Q: The target is the UPF0382 membrane protein C1782.12c: MTIWNVAALTGLLSVGLGAYGSHGLQKRVQDPHLLKSWSTACTYLMFHSLATMAVSLHPVYGKSRWTGPLLITGSCLFSGTIYGLCLLPKGHSLRRILGPLTPIGGLVMLTGWATMLV

The starting binder is an antibody Fv: VH: QVHLVQSGAEVKEPGSSVTVSCKASGGSFLLLIISWVRQAPGQGLEWMGGIFPLFGLATSAQRFQGRVTFTADESTTTVYMDLSSLRSDDTAVYYCARDLDVYEYYDFKLSFGALDSWGQGTLVTVSS VL: EIVMTQSPATLSLSSGERATLSCRASRSVYTNLAWYQQKPGQAPRLLIYDASERATGFSARFAGSGSGTEFTLTISSLQSEDSAIYYCQQYYPESPPTFGQGTKVEIK

Co-folded model of the target and the binder:
Amino acid sequence: MTIWNVAALTGLLSVGLGAYGSHGLQKRVQDPHLLKSWSTACTYLMFHSLATMAVSLHPVYGKSRWTGPLLITGSCLFSGTIYGLCLLPKGHSLRRILGPLTPIGGLVMLTGWATMLV
Amino acid sequence: QVHLVQSGAEVKEPGSSVTVSCKASGGSFLLLIISWVRQAPGQGLEWMGGIFPLFGLATSAQRFQGRVTFTADESTTTVYMDLSSLRSDDTAVYYCARDLDVYEYYDFKLSFGALDSWGQGTLVTVSS
Amino acid sequence: EIVMTQSPATLSLSSGERATLSCRASRSVYTNLAWYQQKPGQAPRLLIYDASERATGFSARFAGSGSGTEFTLTISSLQSEDSAIYYCQQYYPESPPTFGQGTKVEIK
Repeated sequence: MTIWNVAALTGLLSVGLGAYGSHGLQKRVQDPHLLKSWSTACTYLMFHSLATMAVSLHPVYGKSRWTGPLLITGSCLFSGTIYGLCLLPKGHSLRRILGPLTPIGGLVMLTGWATMLV
Repeated sequence: QVHLVQSGAEVKEPGSSVTVSCKASGGSFLLLIISWVRQAPGQGLEWMGGIFPLFGLATSAQRFQGRVTFTADESTTTVYMDLSSLRSDDTAVYYCARDLDVYEYYDFKLSFGALDSWGQGTLVTVSS
Repeated sequence: EIVMTQSPATLSLSSGERATLSCRASRSVYTNLAWYQQKPGQAPRLLIYDASERATGFSARFAGSGSGTEFTLTISSLQSEDSAIYYCQQYYPESPPTFGQGTKVEIK
């Protein structure tokens, strides 16, 4: 599966999960904090889907073994853990792992962007 | 299960400092969120702040800012509360307690929830 | 800061009666509310979290309800071991945690 196709998939997931956040999730969750977190996750996933597509077409960074994979892996980790935290009940043991992974995903994304400055 | 064992009672002079330790066992120390709550004799509960050791993130209640510091030592799985410039109204039982919730991304801020495991408490008496 | 107000201050009932404790928040905390039981000389114990979820080690006699600003703890058949002070606590993410002043439950 090419990195273009992976980015297209994450873009598709961002749209689908955004629609769920606007309609389905609101039936389960009334807390605006959770709804805002879900929206943030969709925004970051979509932006990095687009960033990865752009990288795949770049004459230099499209050949990089680091830039595209860091952007997509970081955004999937960041947004994926937020989705999990929004859906898992408080007290669930998996949340203790997902919580710290969110900012780690952020650092992976940051690193991906930084590779284009060197 | 997380178990929290605190250091022993202390008697202090006004203007001095106290350090209360809280040793955690039964869990991944770096992933714990530990809150500090105090209770003056015959009074209710007051949240003082908390710490998440993995990222070194600590937050104190505004009332205690400038006077309280929270630190953690991974090698001994112990968190510390340092309260300075002690006054007679700081006489209280100080509890550490493990947060039921977890670290969540809110602009790199700690989120605090319900407290599901409590230490035995440490009485700090500030003599007049 | 979100102020938590509990009522009544003291609840004196006979064994077997239903105890009803109230907790009111100064603004909506949604379901981010916990109840604690504290017996003399002991640390508090988590009793209810998320307004209605019972903590491990407490019988079904304890039930929490409510959302938003109004919350209730109900003890359906009061036992002698339930004599304690009960505190509510909010933990809405954008505010520091705060506790109510407590309700003392005692057996006549």

Where do they meet?

A: On a largely helical surface that includes Asp31 to His33, Phe78, the basic Lys90, Arg95 and Arg96, and the nonpolar Pro100 and Pro103. H: and L: mark the binder's heavy and light chains, each numbered sequentially; target residues have no prefix. All structures here, and every verdict on binding, come from computation rather than measurement. Each step is compared with the incumbent, the best design so far.

Q: What comes of H:Asp99 to Glu, H:Tyr106 to Ser, H:Phe108 to Tyr and L:Tyr30 to Leu?

A: Predicted binding is far weaker. H:Tyr106 in CDR-H3 had rested against His33, and L:Tyr30 in CDR-L1 against Gln30, Asp31 and Pro32; the other two lacked steady contacts. Losing both rings may matter, but the variant has no reliable pose to show it.

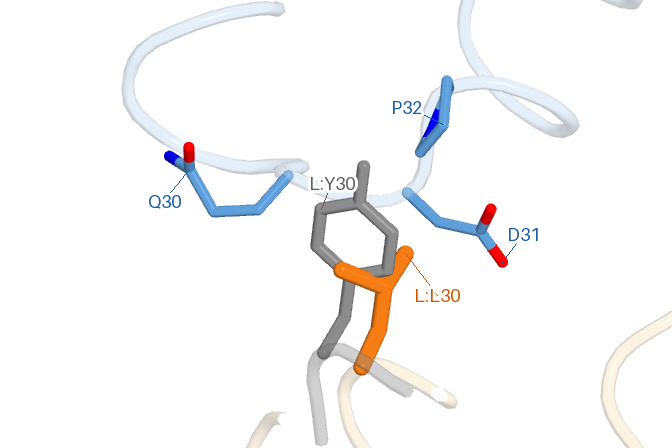
L:Tyr30 to Leu near Gln30, Asp31 and Pro32, with the old side chain gray, the new orange and target residues blue. Here and below, any dashes link polar atoms that lie close in one sampled model; some don't hold up in repeat predictions, and the text doesn't count them.

Q: And H:Asp101 to Ala, H:Val102 to Asp, H:Tyr106 to Thr and L:Pro93 to Asn?

A: The predicted effect is negative, and the pose is uncertain. The changes remove H:Asp101's salt bridge to Arg95 and replace residues lying against Arg95, Arg96 and His33. Their shares cannot be separated.

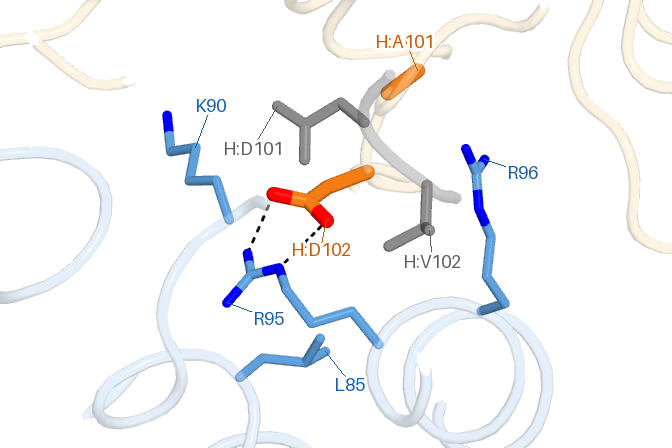
H:Val102 to Asp and H:Asp101 to Ala near Lys90, Arg95 and Arg96.

Q: What about H:Phe55 to Tyr, in CDR-H2?

A: This is predicted to boost binding, and it becomes the incumbent. Phenylalanine lay against Pro103; tyrosine covers Pro100 as well and hydrogen-bonds to its backbone. The hydroxyl probably anchors a ring already suited to proline surfaces. L:Asn32 also gains a hydrogen bond to Asp31.

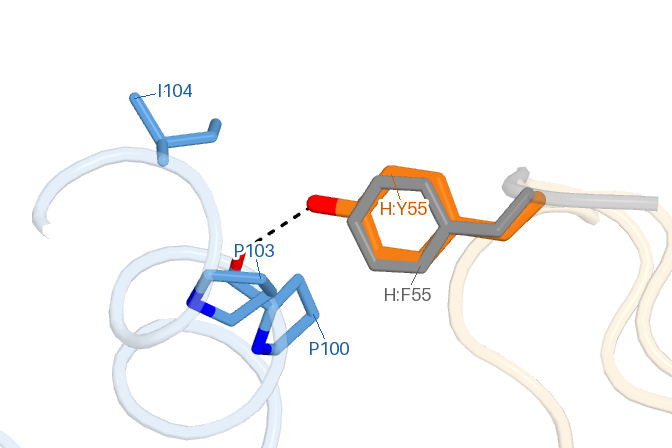
H:Phe55 to Tyr beside Pro100 and Pro103.

Q: H:Glu104 to Leu, in CDR-H3?

A: Predicted binding is essentially unchanged, so glutamate stays. A salt bridge to Arg95 gives way to nonpolar contact with Pro103 while neighbours rearrange, apparently an even trade.

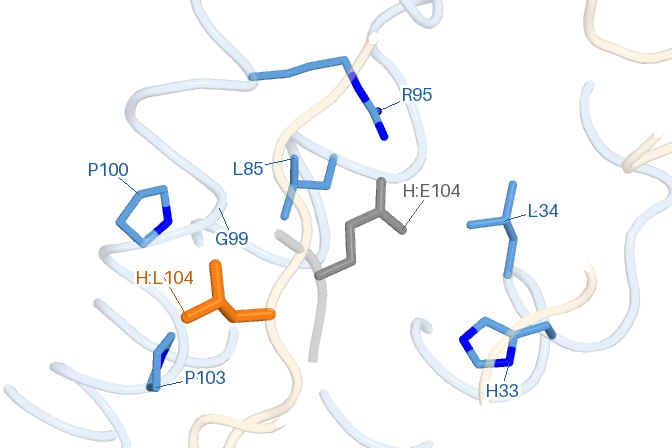
H:Glu104 to Leu with Arg95 and Pro103.

Q: How do H:Leu54 to Gln, H:Tyr55 to Leu, H:Asp99 to Tyr and H:Tyr103 to Phe fare?

A: They are predicted to diminish binding. The pose shifts: positions 54, 55 and 103 all leave Pro100, and position 99 loses its backbone hydrogen bond to Arg96. New contacts, including H:Leu55 against Ile104 and Leu107, seem not to compensate.

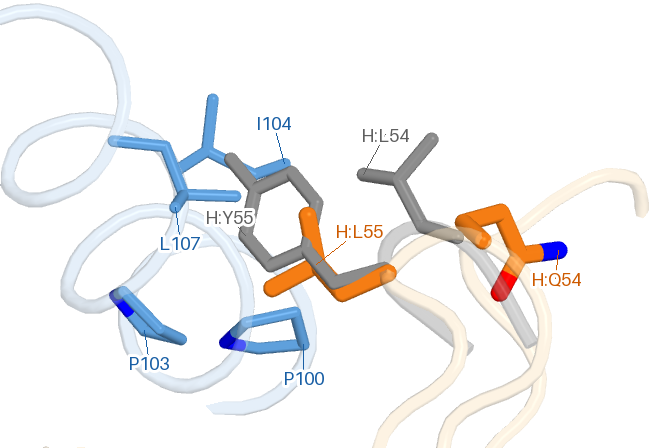
H:Tyr55 to Leu and H:Leu54 to Gln near Pro100, Pro103, Ile104 and Leu107, with the old binder laid onto the new pose.

Q: What does L:Tyr49 to Glu, in the framework, do?

A: Its predicted effect is strongly negative. Tyrosine only grazed Lys90. Glutamate forms a salt bridge with Arg96, but the binder moves and H:Tyr55 loses its hold on Pro100. The charge pair may come at the expense of a better overall fit.

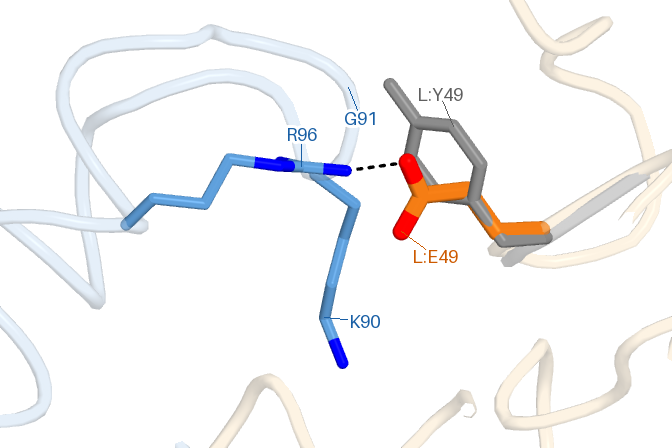
L:Tyr49 to Glu near Lys90 and Arg96, with the old binder laid onto the new pose.

Q: And H:Leu54 to Gln alone?

A: Binding is predicted to be much weaker, with no dependable pose. This CDR-H2 leucine lay against Pro100, which plausibly prefers a nonpolar neighbour to an amide. Why the earlier combination containing it suffers less is unclear.

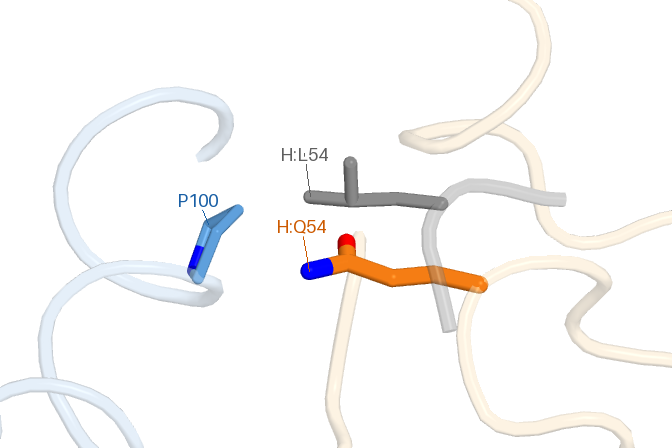
H:Leu54 to Gln beside Pro100.

Q: What about H:Leu31 to Ile, H:Tyr106 to Arg, L:Asn32 to Asp and L:Tyr92 to Trp?

A: Together they are predicted to diminish binding sharply. L:Asp32 pairs with Lys90 but faces the like charge of Asp31, formerly a hydrogen-bond partner, and H:Arg106 only brushes His33. These costs may outweigh H:Ile31 settling against Arg96 and L:Trp92 against His33.

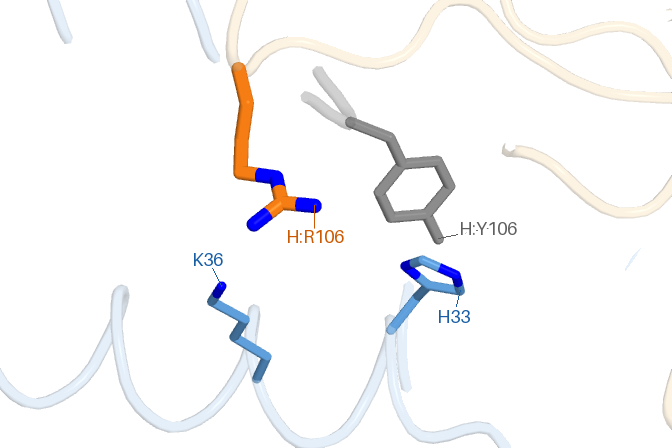
H:Tyr106 to Arg near His33 and Lys36, with the old binder laid onto the new pose.

Q: H:Phe52 to Arg, in CDR-H2?

A: Predicted binding is weaker. The ring rested on Pro100, whereas arginine hardly reaches it; the pose shifts and H:Glu104 loses its salt bridge to Arg95. A positive charge probably makes a poor cover for proline.

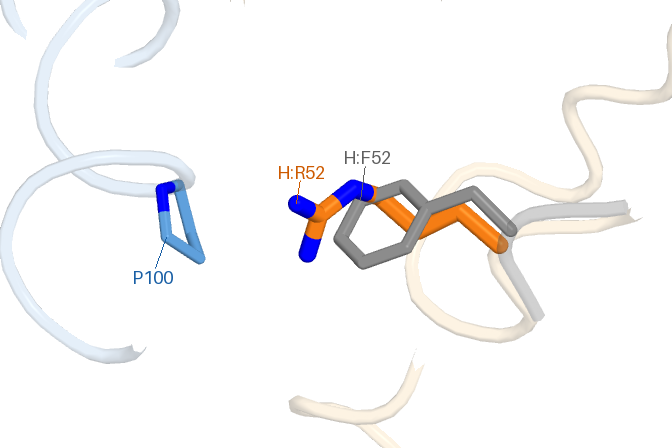
H:Phe52 to Arg beside Pro100.

Q: What happens with H:Tyr55 to Pro?

A: The predicted effect is heavily negative, and no pose is trustworthy. Proline lacks both the aromatic ring that covered Pro100 and Pro103 and the hydroxyl, and it may distort the loop.

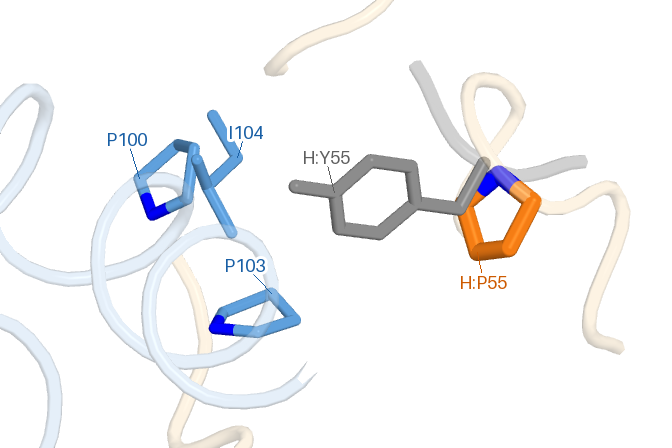
H:Tyr55 to Pro near Pro100 and Pro103.

Q: And H:Tyr105 to Met, in CDR-H3?

A: Predicted binding is stronger, making this the incumbent. Tyrosine contacted Phe78 and Thr102. Methionine lies along Gly99, Pro100 and Pro103, with a backbone-to-backbone hydrogen bond to Gly99. Its flexibility may help the loop settle, as H:Val102 also gains a backbone hydrogen bond to Arg95.

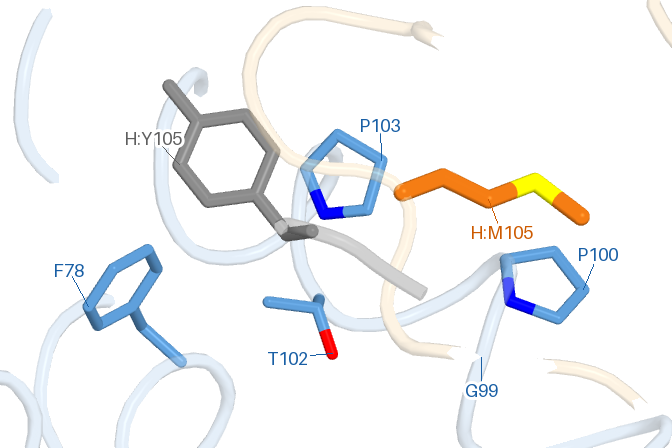
H:Tyr105 to Met with Phe78, Gly99, Pro100, Thr102 and Pro103.

Q: What comes of H:Val102 to Met, H:Phe108 to Leu, L:Tyr91 to Asp and L:Glu94 to Asp?

A: The predicted effect is positive, and all four enter the incumbent. The longer H:Met102 keeps the backbone bond to Arg95 and extends its packing from Arg96 to Arg95 and Pro100. In CDR-L3, L:Asp94 turns a glancing contact with His33 into a hydrogen bond, while position 91 still only skims Lys90. H:Leu108 keeps Pro103 but gives up Leu107. No single change can be credited.

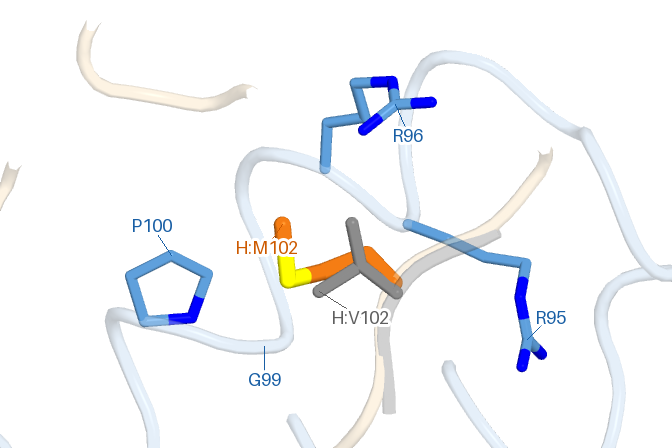
H:Val102 to Met with Arg95, Arg96 and Pro100.

Q: How about H:Leu31 to Arg, H:Tyr55 to Phe, H:Tyr106 to Trp and L:Asp91 to Glu?

A: Predicted binding falls steeply. H:Trp106 adds Tyr44 to its Phe78 contact and L:Glu91 forms a salt bridge with Lys90. However, position 31 in CDR-H1 loses its backbone bond to Arg96 and puts a like charge nearby. H:Phe55 cannot hydrogen-bond to Pro100, a likely cost given the earlier single change.

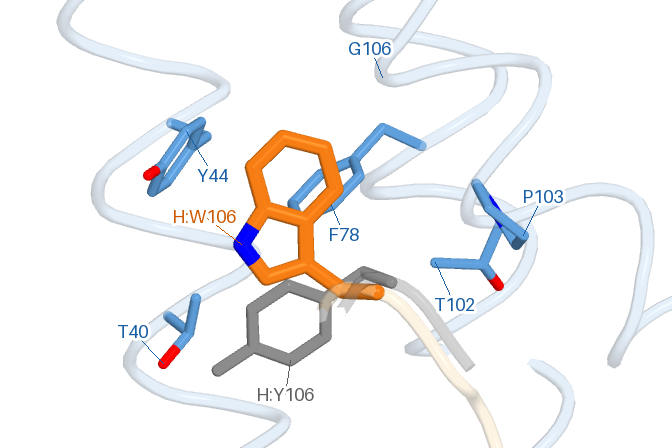
H:Tyr106 to Trp near Tyr44 and Phe78.

Q: And H:Tyr55 to His, H:Leu100 to Gly, H:Met102 to Ile and L:Tyr92 to Gln?

A: This step is predicted to diminish binding greatly. H:Ile102 preserves methionine's contacts, and L:Gln92 gives up only faint ones. The likelier causes are H:His55, which scarcely meets the prolines, and H:Gly100, which loses the packing against Gly91 and the backbone bond to Arg96.

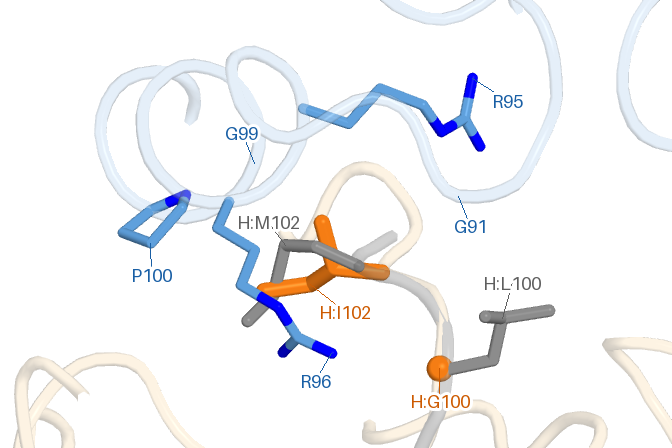
H:Met102 to Ile and H:Leu100 to Gly near Gly91, Arg95, Arg96 and Pro100.

Q: What about L:Tyr49 to Lys?

A: The predicted effect is negative. Lysine, like tyrosine, only grazes Lys90, yet H:Asp101 loses contacts with Gly91, Arg95 and Arg96. Since both charges fare poorly here, the tyrosine may help support the binding arrangement.

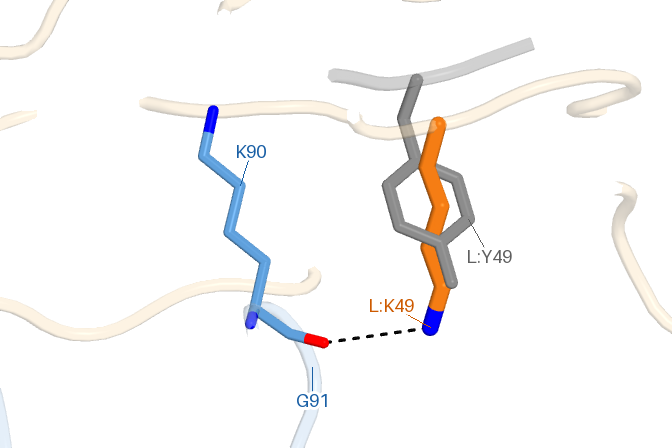
L:Tyr49 to Lys near Lys90 and Gly91.

Q: H:Tyr55 to Asn, H:Glu104 to Ser, L:Tyr30 to Lys and L:Asp94 to Asn?

A: Predicted binding is far weaker, with no credible pose. The changes replace the rings against Pro100 and Pro32, the hydrogen-bond partner of His33 and a lightly engaged glutamate. Which matters most is unresolved.

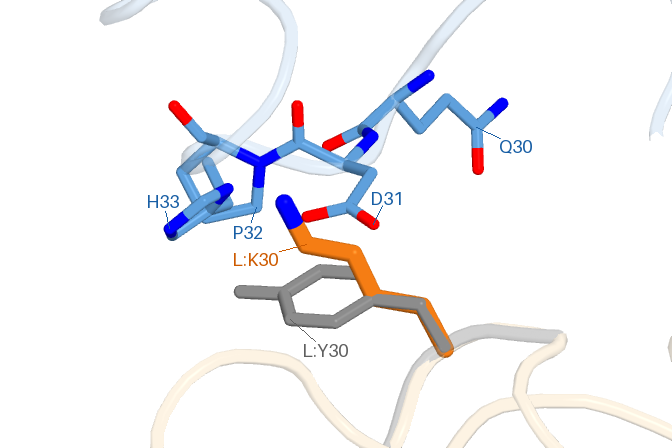
L:Tyr30 to Lys near Asp31 and Pro32, with the variant laid onto the earlier design's pose.

Q: Which design is best overall?

A: The one carrying H:Tyr55, H:Met102, H:Met105, H:Leu108, L:Asp91 and L:Asp94, with far stronger predicted binding than the start and a confidently modelled interface: VH: QVHLVQSGAEVKEPGSSVTVSCKASGGSFLLLIISWVRQAPGQGLEWMGGIFPLYGLATSAQRFQGRVTFTADESTTTVYMDLSSLRSDDTAVYYCARDLDMYEMYDLKLSFGALDSWGQGTLVTVSS VL: EIVMTQSPATLSLSSGERATLSCRASRSVYTNLAWYQQKPGQAPRLLIYDASERATGFSARFAGSGSGTEFTLTISSLQSEDSAIYYCQQDYPDSPPTFGQGTKVEIK

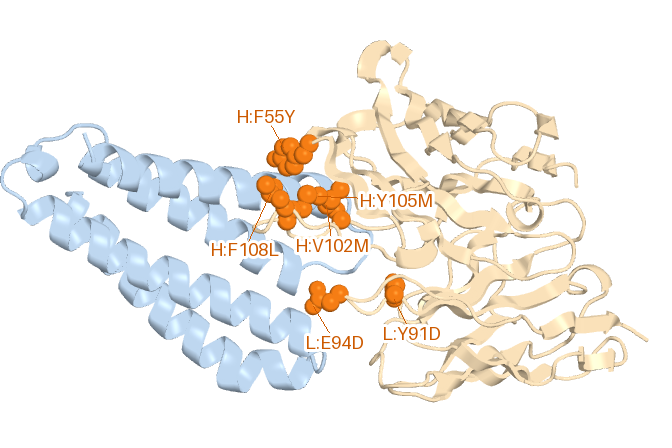
The final complex, target pale blue and binder pale orange, with side chains that differ from the start as orange spheres.

Q: What does this target want from a binder?

A: The predictions favor nonpolar cover for Pro100 and Pro103. Single changes support phenylalanine at H:52, leucine at H:54, methionine at H:105 and tyrosine at H:55, where it adds a hydrogen bond.

Other preferences rest on modelled contacts and grouped changes. H:Leu31 and H:Asp99 through H:Met102 hold Arg95 and Arg96 through backbone hydrogen bonds, with H:Asp101 adding a salt bridge. H:Tyr106 covers Phe78 and L:Tyr30 covers Pro32, while the polar L:Asn32, L:Asp50 and L:Asp94 engage Asp31, Lys90 and His33.

The predictions argue against an amide at H:54, arginine at H:52, replacing H:Tyr55 and putting a charge at L:49. Despite the basic site, an extra salt bridge is no guarantee of stronger predicted binding, especially if the hold on Pro100 is lost.